# A Helical Minibinder on a Gamma-Class Carbonic Anhydrase

The binder covered two regions of its target, a gamma-class carbonic anhydrase from Methanosarcinales: a face of short strands and loops, and a helical stretch near the C-terminus. It was a 65-residue minibinder with three helices. All structures and binding effects described here were computed, and however reasonable they look, none was measured.

Target sequence: MNFPNPYNQHPRVSKKAWISETAVIIGNVSIADDVFVGPNAVIRADEPGSSITVQSGCNVQDNVVVHSLSHSEVLIGKNTSLAHGCIVHGPCRIGESCFIGFGAVVFDCNIGKDTLVLHKSIVRGVDVSSGKMITDGTVLTNQGCADALEDITKDLTEFKRSVVRANIDLVEGYLRLRDENQGINMAERRNTTGSNNNLSRIISEEEKEVIQIESI

Starting binder: SKRRKMRKIKYELLEIAAKLPDTHDLNEVQEALIDKLDEKDVWDWALLRYINDIIDIIEEAYRKQ

Folding the sequences together gives this model.
Amino acid sequence: MNFPNPYNQHPRVSKKAWISETAVIIGNVSIADDVFVGPNAVIRADEPGSSITVQSGCNVQDNVVVHSLSHSEVLIGKNTSLAHGCIVHGPCRIGESCFIGFGAVVFDCNIGKDTLVLHKSIVRGVDVSSGKMITDGTVLTNQGCADALEDITKDLTEFKRSVVRANIDLVEGYLRLRDENQGINMAERRNTTGSNNNLSRIISEEEKEVIQIESI
Amino acid sequence: SKRRKMRKIKYELLEIAAKLPDTHDLNEVQEALIDKLDEKDVWDWALLRYINDIIDIIEEAYRKQ
């Protein structure tokens, strides 16, 4: 179920994403292509100036909660898995090709690409380099400890990739089943419907406003 | 300076957004801008906020059409 927030911001959900009917998506949320959102997941950006971005190929599994604070961002990079029951709380950036394990909590942090956070871990207040692993049940709140993490192993890298492949296959399967029931041709999903939308013109007309925000 | 570097990157992001094909929807625009930060190996909360401000401005312009 998709809902606007109190500021009348509506989720932007790709037609090539699969959203479970029991999932709840609220407010300034972007869901890109090939994203799987599982049953009872909650993705909510309803505080002032908050946003959540879920890039292409991600999976947001059952009972996952993603929430952003006022004037903060949550970014989930391409092909990242948020496994059953984890919590991602803004401000938070998770890079491309990461895995956040069962019941893990990720908050106030920047996690580099190709990193794996195993089950029931807490990652808070630190920057984690790319290509690292955080073992089950770790409470990672000290930057020195974050800087000393071991590299992800080959077996865990293969595990991460297998989770992504499986969930992308589920998206394709569910979308095909939905379209067969509705008789809709999926081949046209990637085309924009905004043929009168001229991005170069819009950007040029709004350029001073954007620059003014940045210049303060 | 860091402020000058950030201003230069912000300007590049605006140019990228302006040059993207009209077939891009807002999610594709946002992803292209974020991809640029990843290519530069530059990540900063202010830049991600700036990207989302660009998306908000485009979305508002679409609403007014």

Each design introduced substitutions into the parent sequence, meaning the best binder up to that point, and was compared with it.

## Polar contacts of the second and third helices

The design carrying E31Y scored far below the parent sequence. In the binder's second helix, E31 had hydrogen-bonded to target S56, including its backbone, and rested against K78. With tyrosine, no reliable bound arrangement emerged, suggesting that a bulky, uncharged ring could not replace the carboxylate.

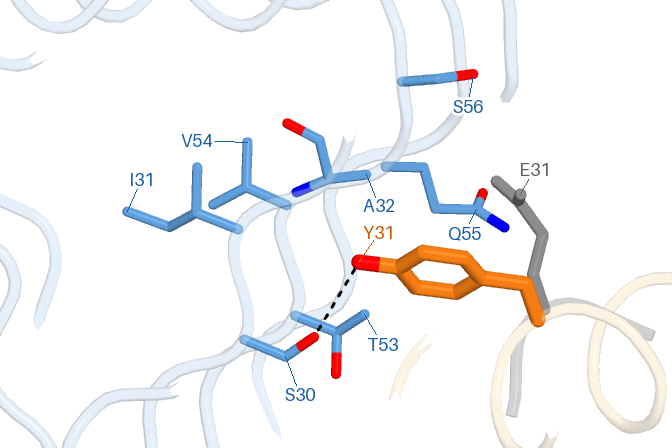
E31Y is shown near target Q55 and S56, with the old side chain gray, the new one orange and target residues blue. These views use one predicted model apiece and draw its polar contacts as dashes; the description keeps to bonds found in a majority of the models.

R49M+I57L, both in the third helix, was predicted to diminish binding. Binder R49 had formed a salt bridge with target E73 and hydrogen bonds to the backbone of G49 and H71, which methionine's side chain cannot supply. M49 only grazed E73, and L57 loosened the packing on target E206. The lost arginine was the likelier cause, though it was not tested alone.

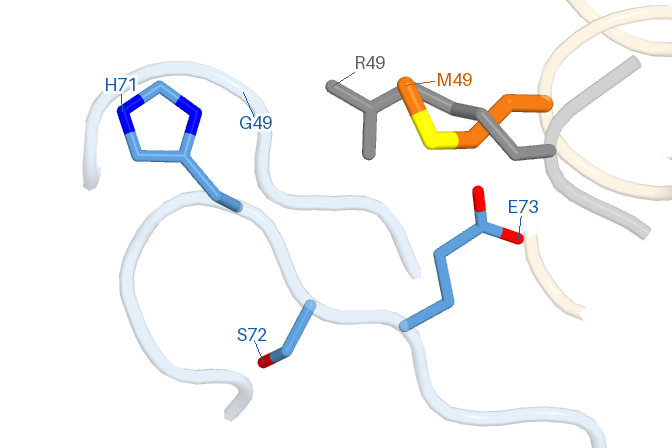
R49M is shown with target G49, H71, S72 and E73.

With D38V+E59T, the modelled interaction got much weaker. Binder D38 and E59 had formed salt bridges with target R93 and R12, respectively. Both charges were removed and the binder found no dependable placement, so their separate contributions remained unknown.

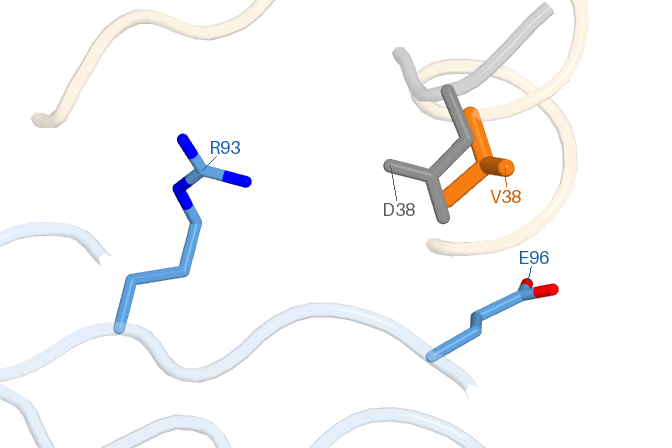
D38V is shown beside target R93 and E96.

## Facing the target's C-terminal helix

A61G scored level with the parent sequence. The methyl group of A61, late in the binder's third helix, had touched target I202, whereas glycine made no lasting contact. That small hydrophobic contact appeared dispensable.

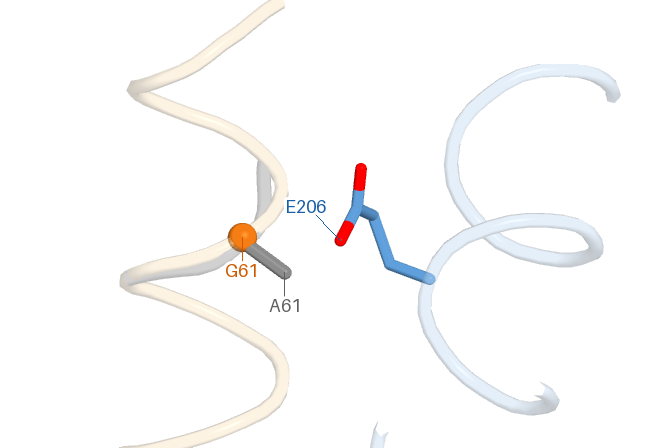
A61G is shown near target E206, with the old binder superimposed on the new pose.

I57A likewise left predicted binding about unchanged. Isoleucine had lain against target E206, while alanine only brushed it and I202. A large hydrophobic side chain apparently gained little against this charged neighbor. Neither substitution was retained.

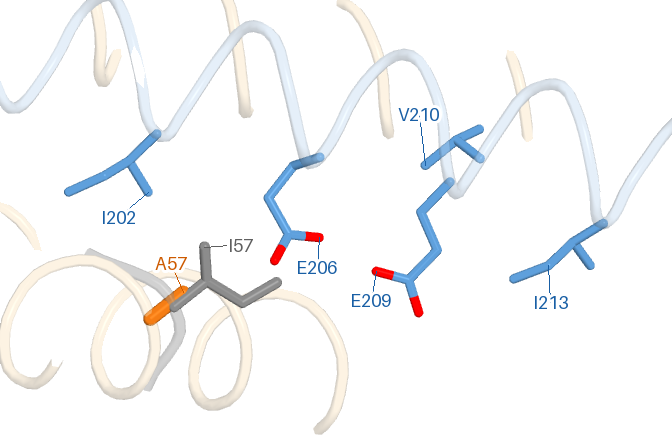
I57A is shown among target I202, E206, E209, V210 and I213.

## The first two helices and the loop at target R12

The R7I+E31D design was far inferior by the score. In the binder's first helix, I7 gave up arginine's salt bridge with target E214 and lay against E207, V210 and I211. D31, one methylene shorter than glutamate, lost the hydrogen bonds to target S56, and the whole binder shifted. Together with E31Y, this suggested that position 31 needed both reach and charge, although R7I may have contributed.

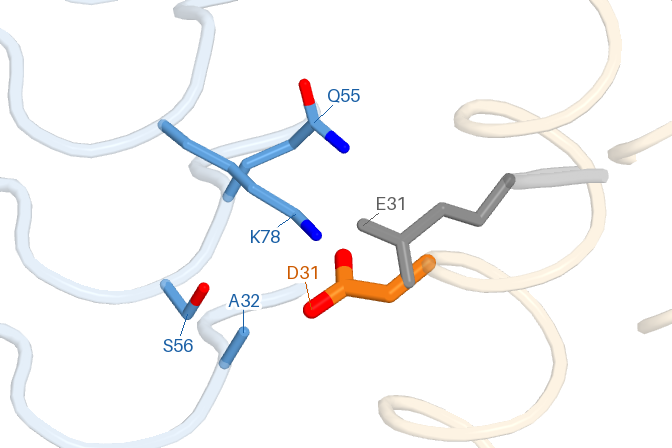
E31D is shown with target A32, Q55, S56 and K78.

L26R was predicted to diminish binding sharply. Leucine, early in the binder's second helix, had packed against target R12. Arginine kept that contact but put like charges together, and binder N27 lost its hydrogen bond to the R12 backbone. Repulsion at such close range was a plausible cause.

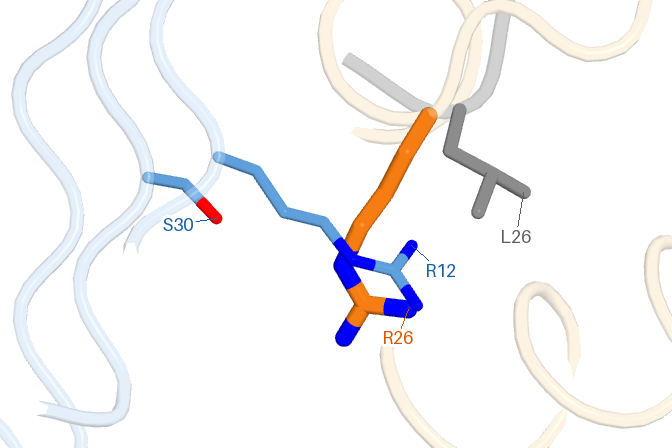
L26R is shown next to target R12 and S30.

Q30R, one turn along, made little difference to the score and was not kept. Glutamine had hydrogen-bonded to target S30 and T53; arginine preserved the S30 bond and still lay against T53. It too approached target R12 and cost N27 the same backbone bond, so the contacts did not fully explain the contrast with L26R.

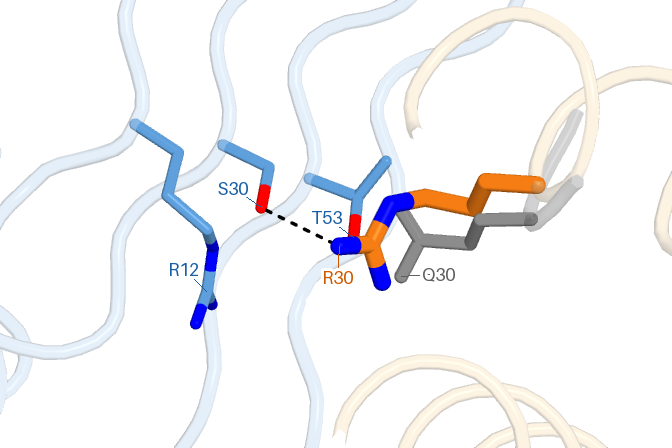
Q30R is shown with target R12, S30 and T53.

## Along the strand face

The W45F design scored above the parent sequence and replaced it. Near the start of the binder's third helix, tryptophan had covered target E73, P91, C92 and R93, and phenylalanine kept all but E73 in this model. Farther away, binder A18, L20 and D22 gained backbone hydrogen bonds with target L199 or N197, while some other polar contacts disappeared. The smaller ring may have let the binder settle more comfortably.

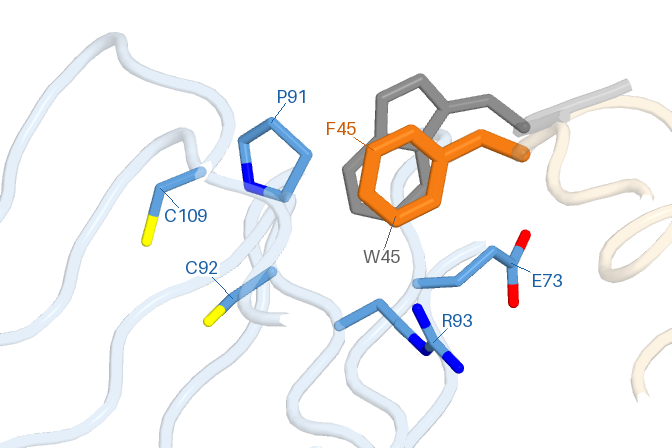
W45F is shown against target E73, P91, C92 and R93.

N27D+R49I made the modelled interaction far weaker, leaving no convincing complex. Binder N27 had hydrogen-bonded to the backbone of target R12 and I31, and aspartate lacks its amide donor. Isoleucine, like methionine earlier, could not reproduce R49's salt bridge with target E73. Either loss could have been responsible.

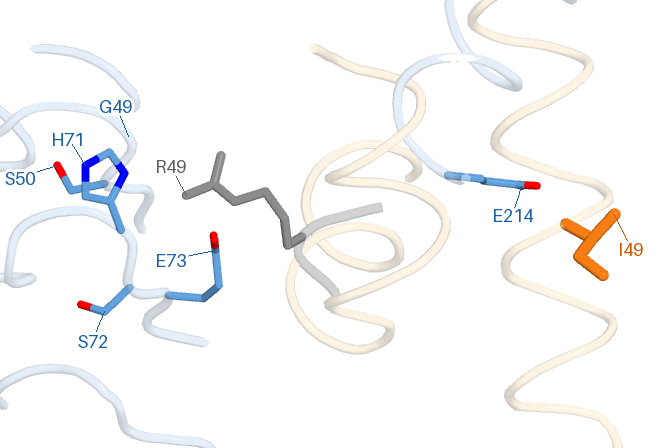
R49I is shown near target G49, H71 and E73, with the variant superimposed on the earlier design's pose.

The N27F+W43F design was superior by the score and became the parent sequence. Binder F27 traded asparagine's hydrogen bonds for broad packing across target R12, V13, S14, I31 and A32. F43, in the loop before the third helix, lay on target L75 and R93 just as tryptophan had, and binder D56 gained a salt bridge with R12. The surface buried by F27 was an attractive explanation, but the two substitutions were not separated.

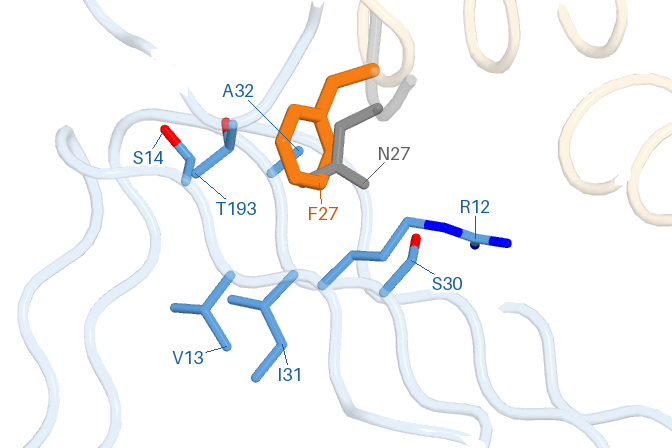
N27F is shown with target R12, V13, S14, I31 and A32.

Q30L+Q65T scored far below this new parent sequence, and no binding mode could be trusted. Leucine could not make binder Q30's hydrogen bonds to target S30 and T53, whereas the terminal Q65 had scarcely reached target R201. Since hydrogen-bonding arginine had been tolerated at position 30, lost polarity there was the more probable cause.

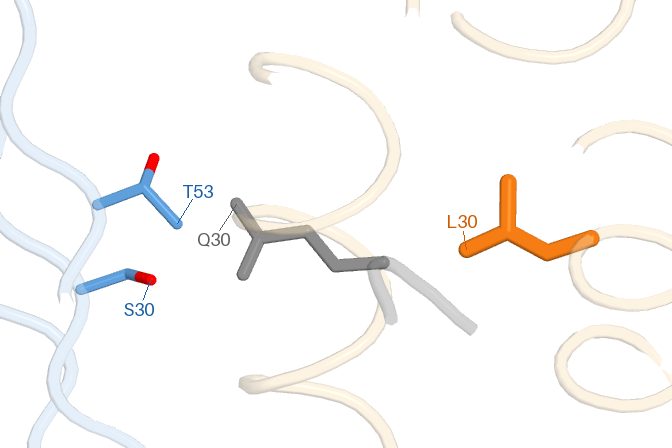
Q30L is shown beside target S30 and T53, with the variant superimposed on the earlier design's pose.

## The loop at target R12 and the binder's first helix

L26I was neutral by the score and was not carried forward. Leucine by now only skimmed target R12, and isoleucine packed against it more closely. Either uncharged aliphatic side chain seemed acceptable.

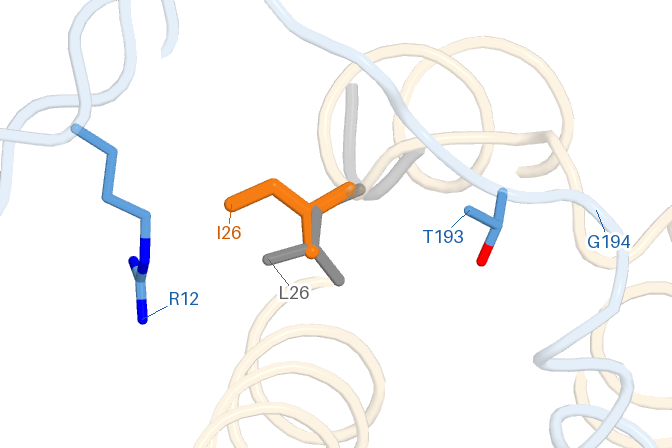
L26I is shown with target R12, T193 and G194.

For L14F+D38P, the modelled interaction became much weaker. In the binder's first helix, L14 had rested on target V210, whereas the larger phenylalanine met I203 and E206. P38 lost the salt bridge with target R93, and proline may also have distorted the second helix. Both designs that removed D38 fared poorly, but each carried another substitution.

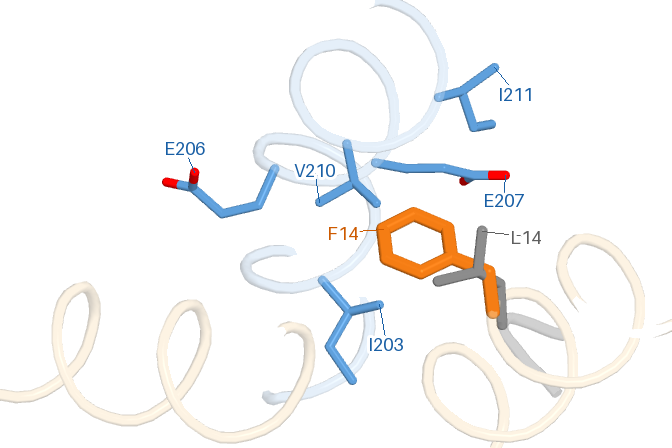
L14F is shown near target I203, E206 and V210.

T23I+F27G was far inferior by the score. Binder loop position 23 had no persistent target contact as either threonine or isoleucine. Glycine at 27 erased the ring's packing from target R12 to A32 and offered none of asparagine's side-chain hydrogen bonds. That vacancy, perhaps with glycine's poor helix propensity, probably explained the decline.

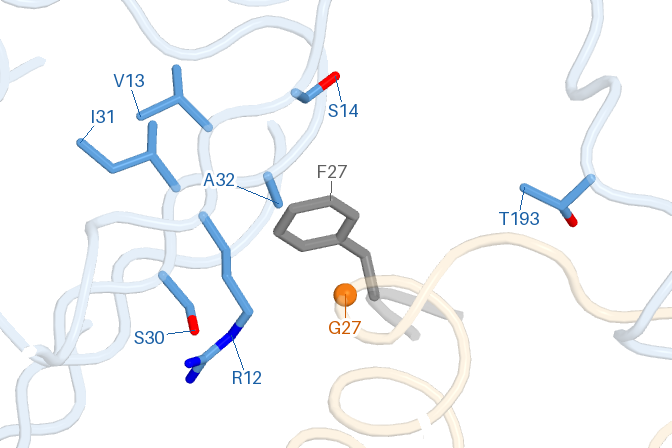
F27G is shown with target R12, V13, S14, I31 and A32.

## The assembled interface

The best design carried N27F+W43F+W45F. It scored far above the starting binder, and its interface was predicted with confidence.

Final binder: SKRRKMRKIKYELLEIAAKLPDTHDLFEVQEALIDKLDEKDVFDFALLRYINDIIDIIEEAYRKQ

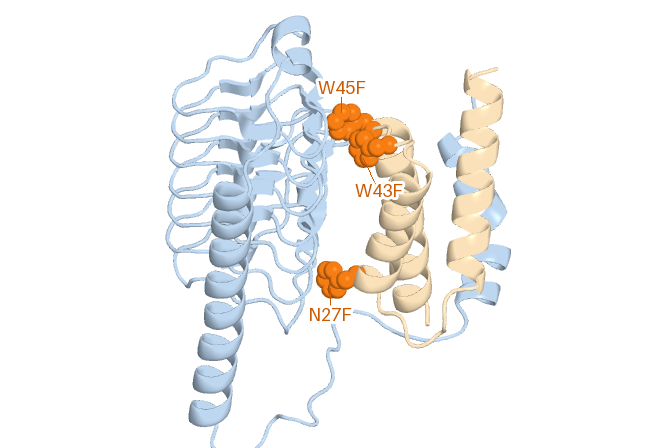
The final complex is shown with the target pale blue, the binder pale orange and the side chains that differ from the start as orange spheres.

The predictions favored phenylalanine at binder position 45, over target P91, C92 and R93, and, as a pair, at 27 and 43, over the R12 loop and L75. Around these rings they favored polar partners: E31 for target S56 and a hydrogen-bonding residue at 30 for target S30. Evidence from paired substitutions also supported keeping R49 for target E73, D38 for R93 and E59 for R12.

Binder L14, A17, A18 and I58 supplied nonpolar contacts to the target's C-terminal helix, while positions 57 and 61 tolerated smaller side chains. The predictions argued against tyrosine at 31 and arginine at 26 and, less directly, against shortening E31, emptying position 27, or replacing the polar partners with hydrophobic residues.